# Reading a minibinder's interface with a DsbD domain, mutant by mutant

The surface this binder covers is a patch of strands and loops, with leucine, proline, phenylalanine and cysteine side chains in the middle and charged residues around the rim. It belongs to a DsbD N-terminal domain-containing protein from Enhygromyxa salina, annotated as a thiol:disulfide interchange protein. All structures and binding outcomes here are computed, and none is measured.

Target sequence: MAGPKHWRAGAVLLGLAIGLGGAQLETAHAEGDVDEPITAQVRALPVPTLAPGQTSELSLVLLEAPERELPLLTRVQPSELALVENRLGWSAVVDPLAVQPRLRVPIKAPAVPGSYEVRASVDYFVCSEQWCRAKHGELRWTLVVAEPVSL

Starting binder: QQEEEASSSSSSSLIERERRRLEAKLRRLERLQLEAIEPEEAQERAAAAAGGGSEEEEERRQDRASMLKQFMQYLQRQLAEARRQMALLDQLQ

The 93-residue binder touches the target through two helices, mostly the second. Each mutant is built on the current lead and compared with it, beginning with the starting design.

## R64K and M67Y

The predicted effect of R64K and M67Y on binding is strongly unfavorable. Binder Arg64 has no stable contact, whereas Met67 rests against target Pro71, Leu73 and Asp123. The mutant has no reliable pose. A rigid tyrosine may fit poorly where methionine can bend, though the pair is not separated.

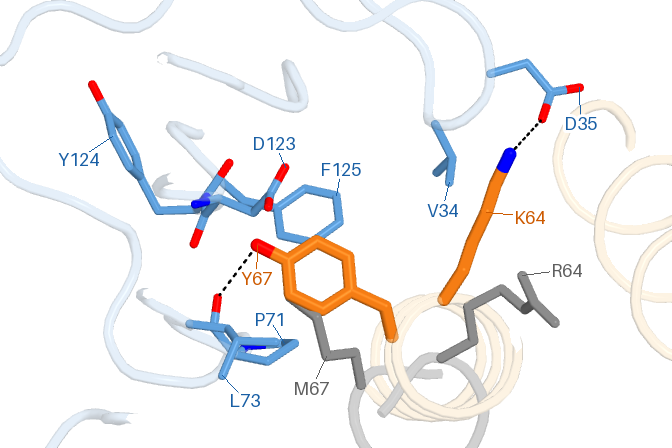
M67Y and R64K near target Pro71, Leu73 and Asp123, with old side chains gray, new ones orange and target residues blue. In every panel, a dashed line is a polar contact in that particular model; the description keeps to bonds found in a majority of the models.

## E57Q, R60H and M67Y

The E57Q, R60H and M67Y mutant is expected to bind much less strongly. Binder Glu57 has no lasting contact to lose, but Arg60 lies against target Arg75. Again no dependable pose emerges, and the recurring Tyr67 is a reasonable suspect.

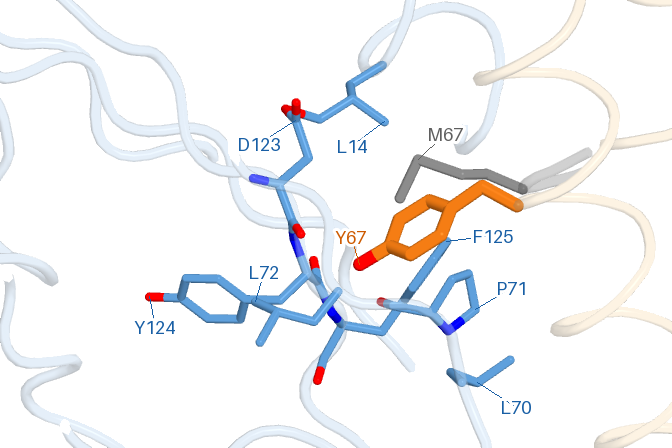
M67Y, overlaid on the earlier pose, near target Pro71, Asp123 and Phe125.

## R21P, R60L and D63N

Predicted affinity after R21P, R60L and D63N falls sharply. In the current lead, binder Arg21 forms a salt bridge with target Glu129, Arg60 touches target Arg75, and Asp63 bridges target Arg75 and Arg87. The mutant removes both bridging charges and puts proline in a helix. Either could explain its lack of a clear pose.

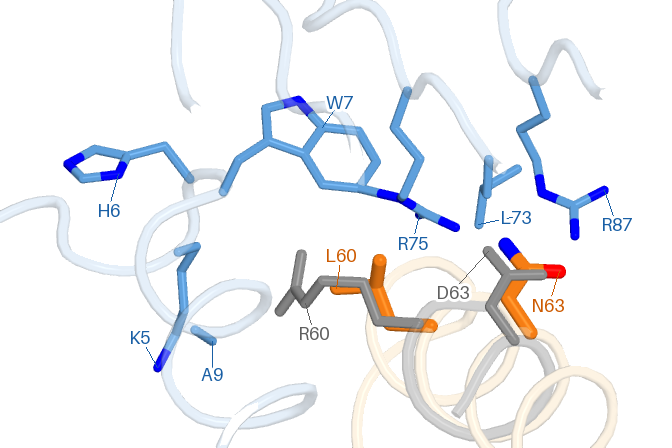
R60L and D63N, overlaid on the earlier pose, near target Leu73, Arg75 and Arg87.

## R28N and R60Y

The computed effect of R28N and R60Y is favorable, and this mutant becomes the lead. The pose shifts. Where binder Arg28 leans on target Gln130, Asn28 hydrogen bonds to its backbone. Tyr60 keeps the contact with target Arg75, plausibly without the repulsion between two arginines. Either substitution could be responsible.

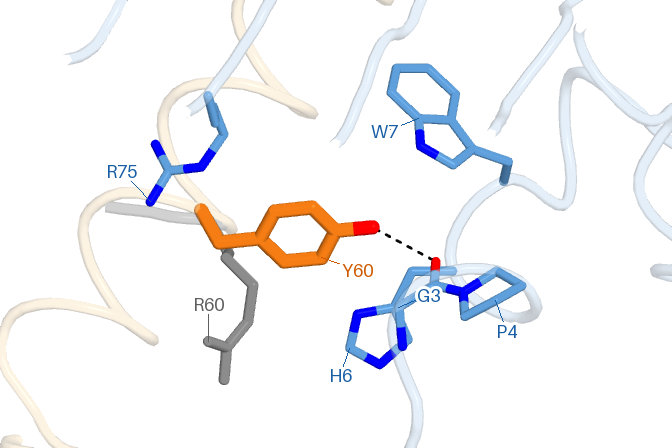
R60Y near target His6, Trp7 and Arg75, with the old binder overlaid on the new pose.

## R31Q, L32Q and Q70R

The R31Q, L32Q and Q70R mutant is predicted to bind about as strongly, so the lead stays. Binder position 31 has no stable contact either way, and position 70 keeps touching target Pro71. In a shifted pose, Gln32 meets target Trp131 and hydrogen bonds to the Cys132 backbone, where Leu32 makes no lasting contact. Extra contacts do not guarantee a gain.

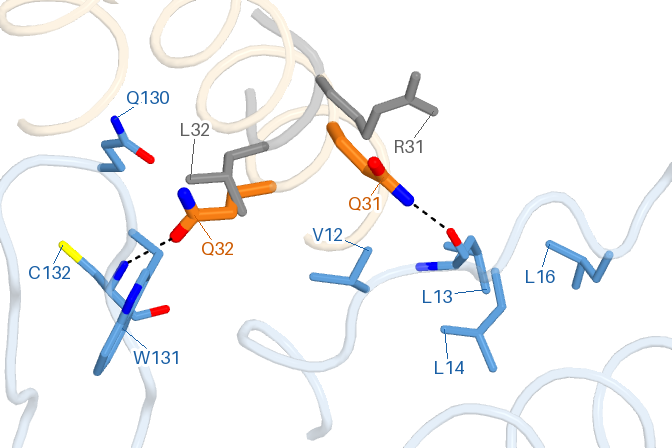
L32Q and R31Q near target Gln130, Trp131 and Cys132.

## Q43L, A46E and R64M

Modelled affinity with Q43L, A46E and R64M increases, and all three carry forward. None of the old side chains has a stable contact. After a shift in pose, binder Leu43 still has none, Glu46 grazes target Ala9 and Gly10, and Met64 settles against target Asp123. That last contact is the likeliest contributor, though it is not isolated.

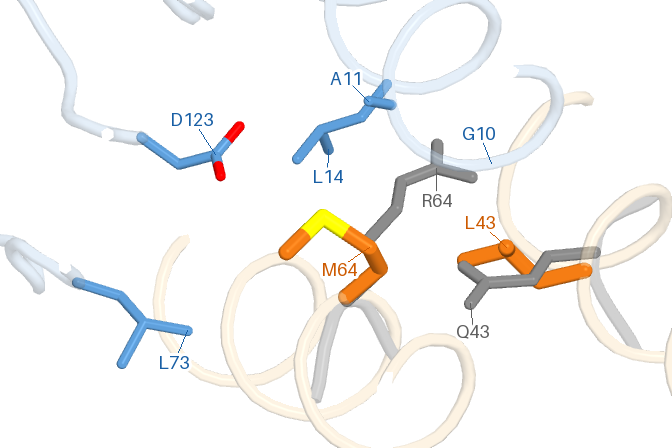
R64M and Q43L near target Leu14, Leu73 and Asp123, with the old binder overlaid on the new pose.

## D63L and Y74F

D63L and Y74F have an unfavorable predicted effect. Binder Asp63 touches target Leu73 and bridges Arg75 and Arg87, while Leu63 only brushes Arg87. Binder Met64 also leaves target Asp123. Phe74 retains the tyrosine's contacts with target Glu67, Glu69 and Leu70 and adds Cys127, so the lost charge pairing is the more plausible cause.

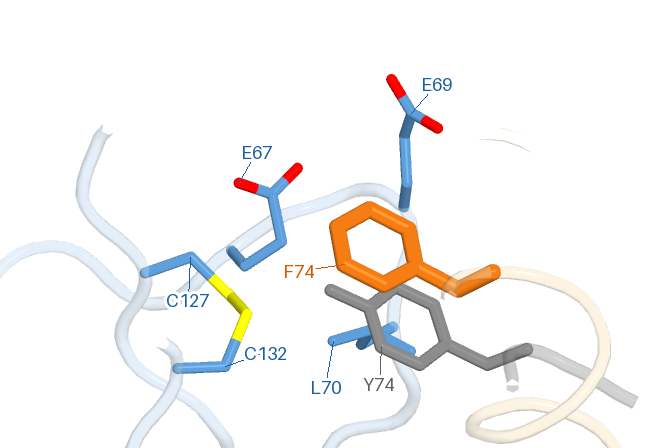
Y74F near target Glu67, Glu69, Leu70 and Cys127.

## K25L, E35R and E59P

The K25L, E35R and E59P mutant is expected to bind far more weakly. The pose moves, and binder positions 25 and 35 lose faint contacts with target Glu129 and with Ala17 and Gly21, respectively. The bigger cost is probably at binder Glu59, which bridges target Arg75 and Arg87 in the current lead. Pro59 merely grazes Arg75 and may distort the second helix.

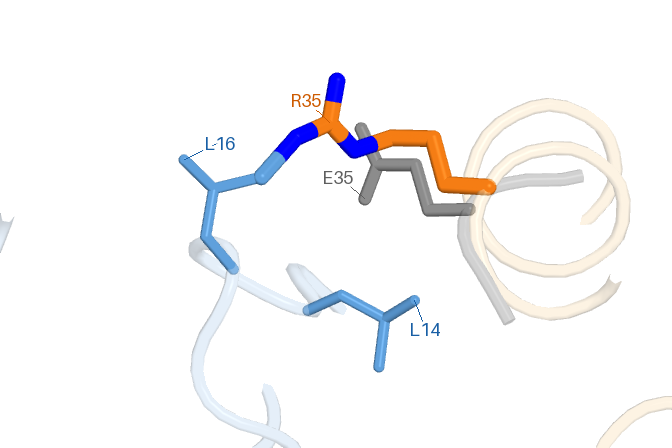
E35R near target Leu14 and Leu16, with the old binder overlaid on the new pose.

## E35P and M64W

Computed affinity following E35P and M64W decreases. Binder Pro35 loses the glutamate's light touch on target Ala17 and Gly21. Trp64 only skims target Trp7 and Asp123, whereas Met64 sits firmly against Asp123. The shifted pose restores binder Asn28's hydrogen bond to the target Gln130 backbone, but a helical proline or the bulky indole may outweigh it.

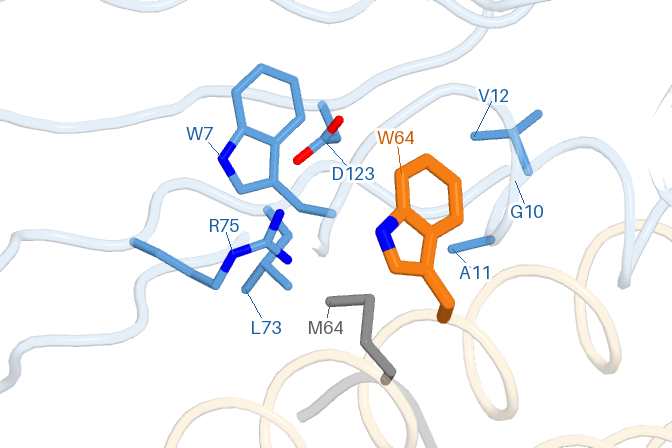
M64W near target Trp7, Leu73 and Asp123.

## F71V, Y74R and R77A

The modelled effect of F71V, Y74R and R77A is strongly unfavorable, with no trustworthy pose. In the current lead, binder Phe71 nestles among target Ile18, Leu70, Phe125 and Cys132, Tyr74 covers the target loop around Glu69, and Arg77 forms a salt bridge with that glutamate. Removing both rings probably strips out much of the interface's core.

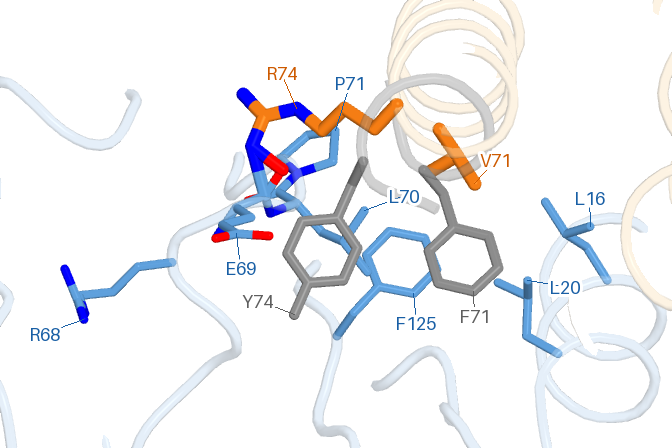
F71V and Y74R near target Glu69, Leu70 and Phe125.

## E35S, E59S and F71W

The E35S, E59S and F71W mutant is predicted to bind much less strongly. Binder Ser35 turns a faint contact into a hydrogen bond with the target Ala17 backbone, and Trp71 touches the same residues as Phe71. However, Ser59 offers only a hydrogen bond to target Arg75 in place of the salt bridges, and binder Met64 loses target Asp123. The missing charge or crowding by the larger ring could be responsible.

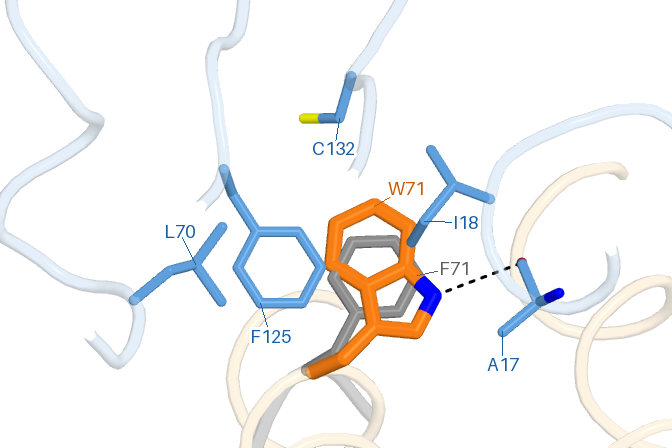
F71W near target Ile18, Leu70, Phe125 and Cys132.

## K25E, L32F and E56S

Predicted affinity with K25E, L32F and E56S drops. In a shifted pose, binder Phe32 extends the leucine's contact with target Trp131 to Gln130 and Cys132. Ser56 gives up the glutamate's contact with target Pro78 and just brushes Arg75. Binder Glu25 loses the lysine's slight contact with target Glu129, perhaps through repulsion.

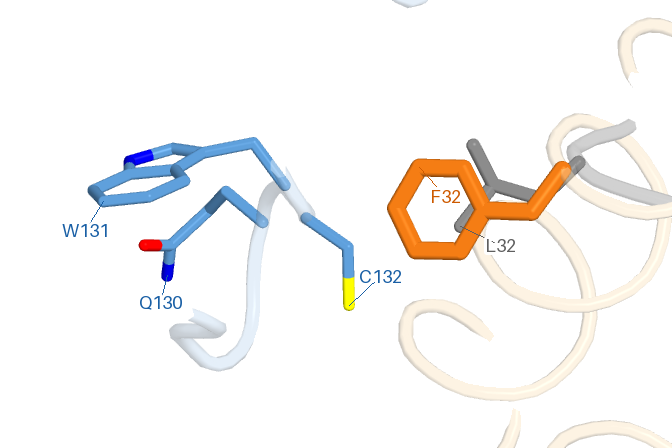
L32F near target Gln130, Trp131 and Cys132.

## R21E and F71E

R21E and F71E have a strongly unfavorable computed effect, and no credible pose remains. Binder Glu21 turns the salt bridge partner of target Glu129 into a like charge. Glu71 replaces the ring lying against target Leu70 and Phe125 with a carboxylate, which would be costly to bury.

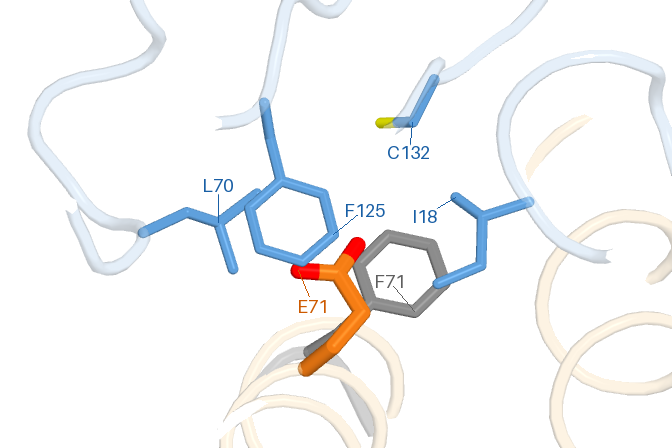
F71E, overlaid on the earlier pose, near target Ile18, Leu70, Phe125 and Cys132.

## E59Q and M67Y

The E59Q and M67Y mutant is expected to bind far less strongly. Binder Gln59 still touches target Arg87 but loses the salt bridges. Tyr67 keeps the methionine's contacts with target Pro71, Leu73 and Phe125 and hydrogen bonds to the Leu73 backbone, yet both it and binder Met64 lose target Asp123. New binder contacts with target Gly19 and Leu20 do not compensate. Both substitutions remain suspects.

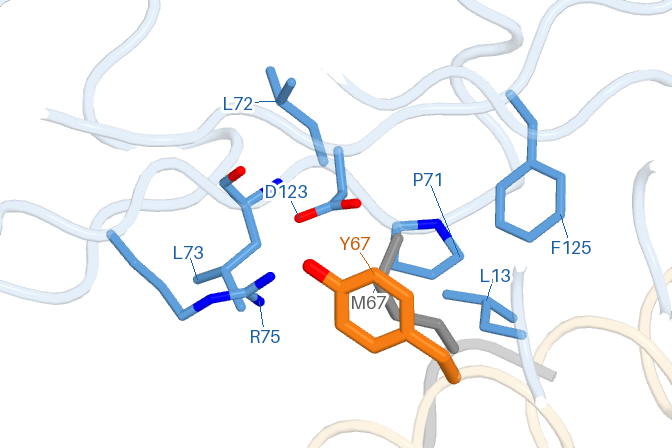
M67Y near target Pro71, Leu73, Asp123 and Phe125.

## E57M and Y74I

Modelled affinity after E57M and Y74I falls steeply, and the pose is unresolved. Binder Glu57 only grazes target Trp7, while Tyr74 lies across target Glu67, Glu69 and Leu70. A short, branched isoleucine probably cannot replace that flat face.

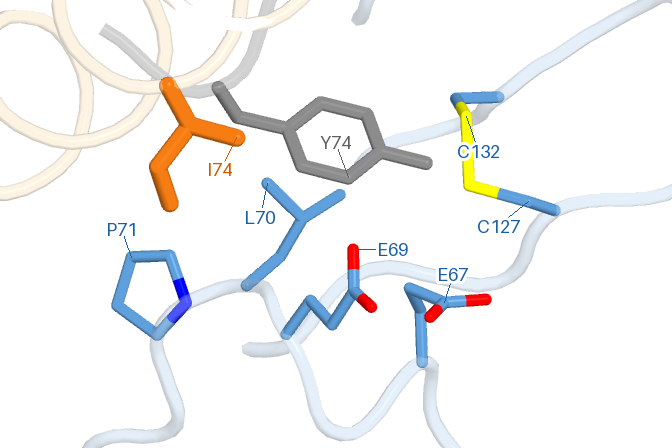
Y74I near target Glu67, Glu69 and Leu70.

## K25R, P39A and Y74W

The predicted effect of K25R, P39A and Y74W is favorable, and all three are kept. Binder Arg25 lies against target Glu129, which the lysine hardly reaches, and hydrogen bonds to its backbone. Ala39 trades the proline's contact with target Ala17 for a light touch on Leu16 and may steady the helix. Trp74 retains the tyrosine's contacts, reaches target Cys127 and Cys132, and hydrogen bonds to Glu69 through what is presumably its indole NH. The gain belongs to the set.

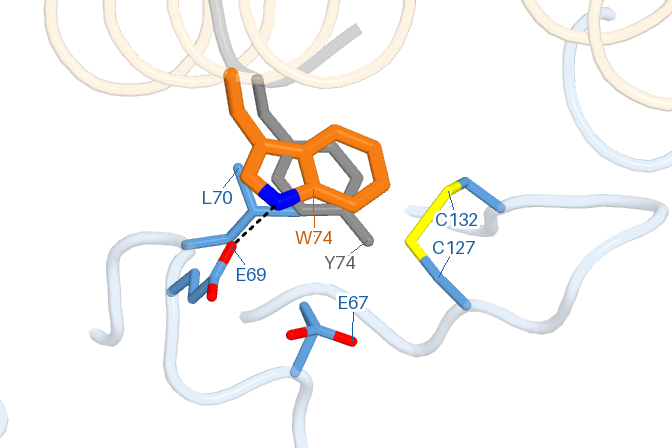
Y74W near target Glu67, Glu69, Leu70, Cys127 and Cys132.

## The resulting design

This last mutant is the best overall, with a confidently modelled interface and far better predicted binding than the start. It carries K25R, R28N, P39A, Q43L, A46E, R60Y, R64M and Y74W.

Final binder: QQEEEASSSSSSSLIERERRRLEARLRNLERLQLEAIEAEEALEREAAAAGGGSEEEEEYRQDMASMLKQFMQWLQRQLAEARRQMALLDQLQ

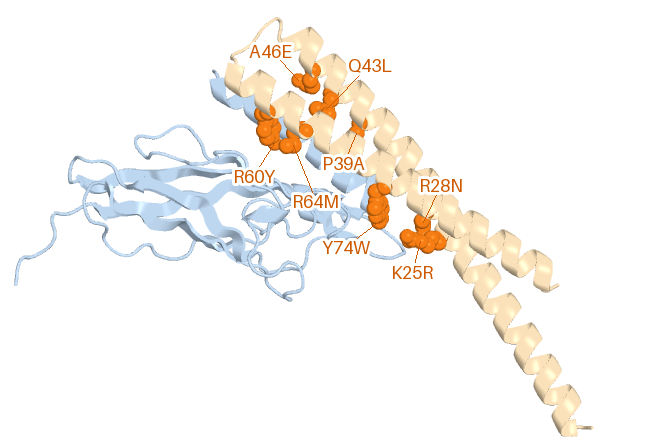
The final complex, with the target pale blue, the binder pale orange and side chains that differ from the start as orange spheres.

## What this target wants

Because substitutions always come in groups, these preferences are inferences. The predictions favor a core on the binder's second helix: flexible methionines at 64 and 67 over the target patch around Asp123, phenylalanine at 71 against target Leu70, Phe125 and Cys132, and a broad aromatic such as tryptophan at 74 across the target's Glu69 loop.

At the rim, they favor complementary charge. Binder Asp63 pairs with target Arg75 and Arg87, with Tyr60 alongside, and binder Arg21 and Arg25 face target Glu129. Binder Glu59 also looks worth keeping, since every mutant replacing it fares far worse, although its salt bridges are absent from the final model.

The predictions argue against new prolines in the helices, tyrosine at binder position 67, nonaromatic residues at 71 or 74, neutralizing the acids at 59 and 63, and placing acids opposite target Glu129.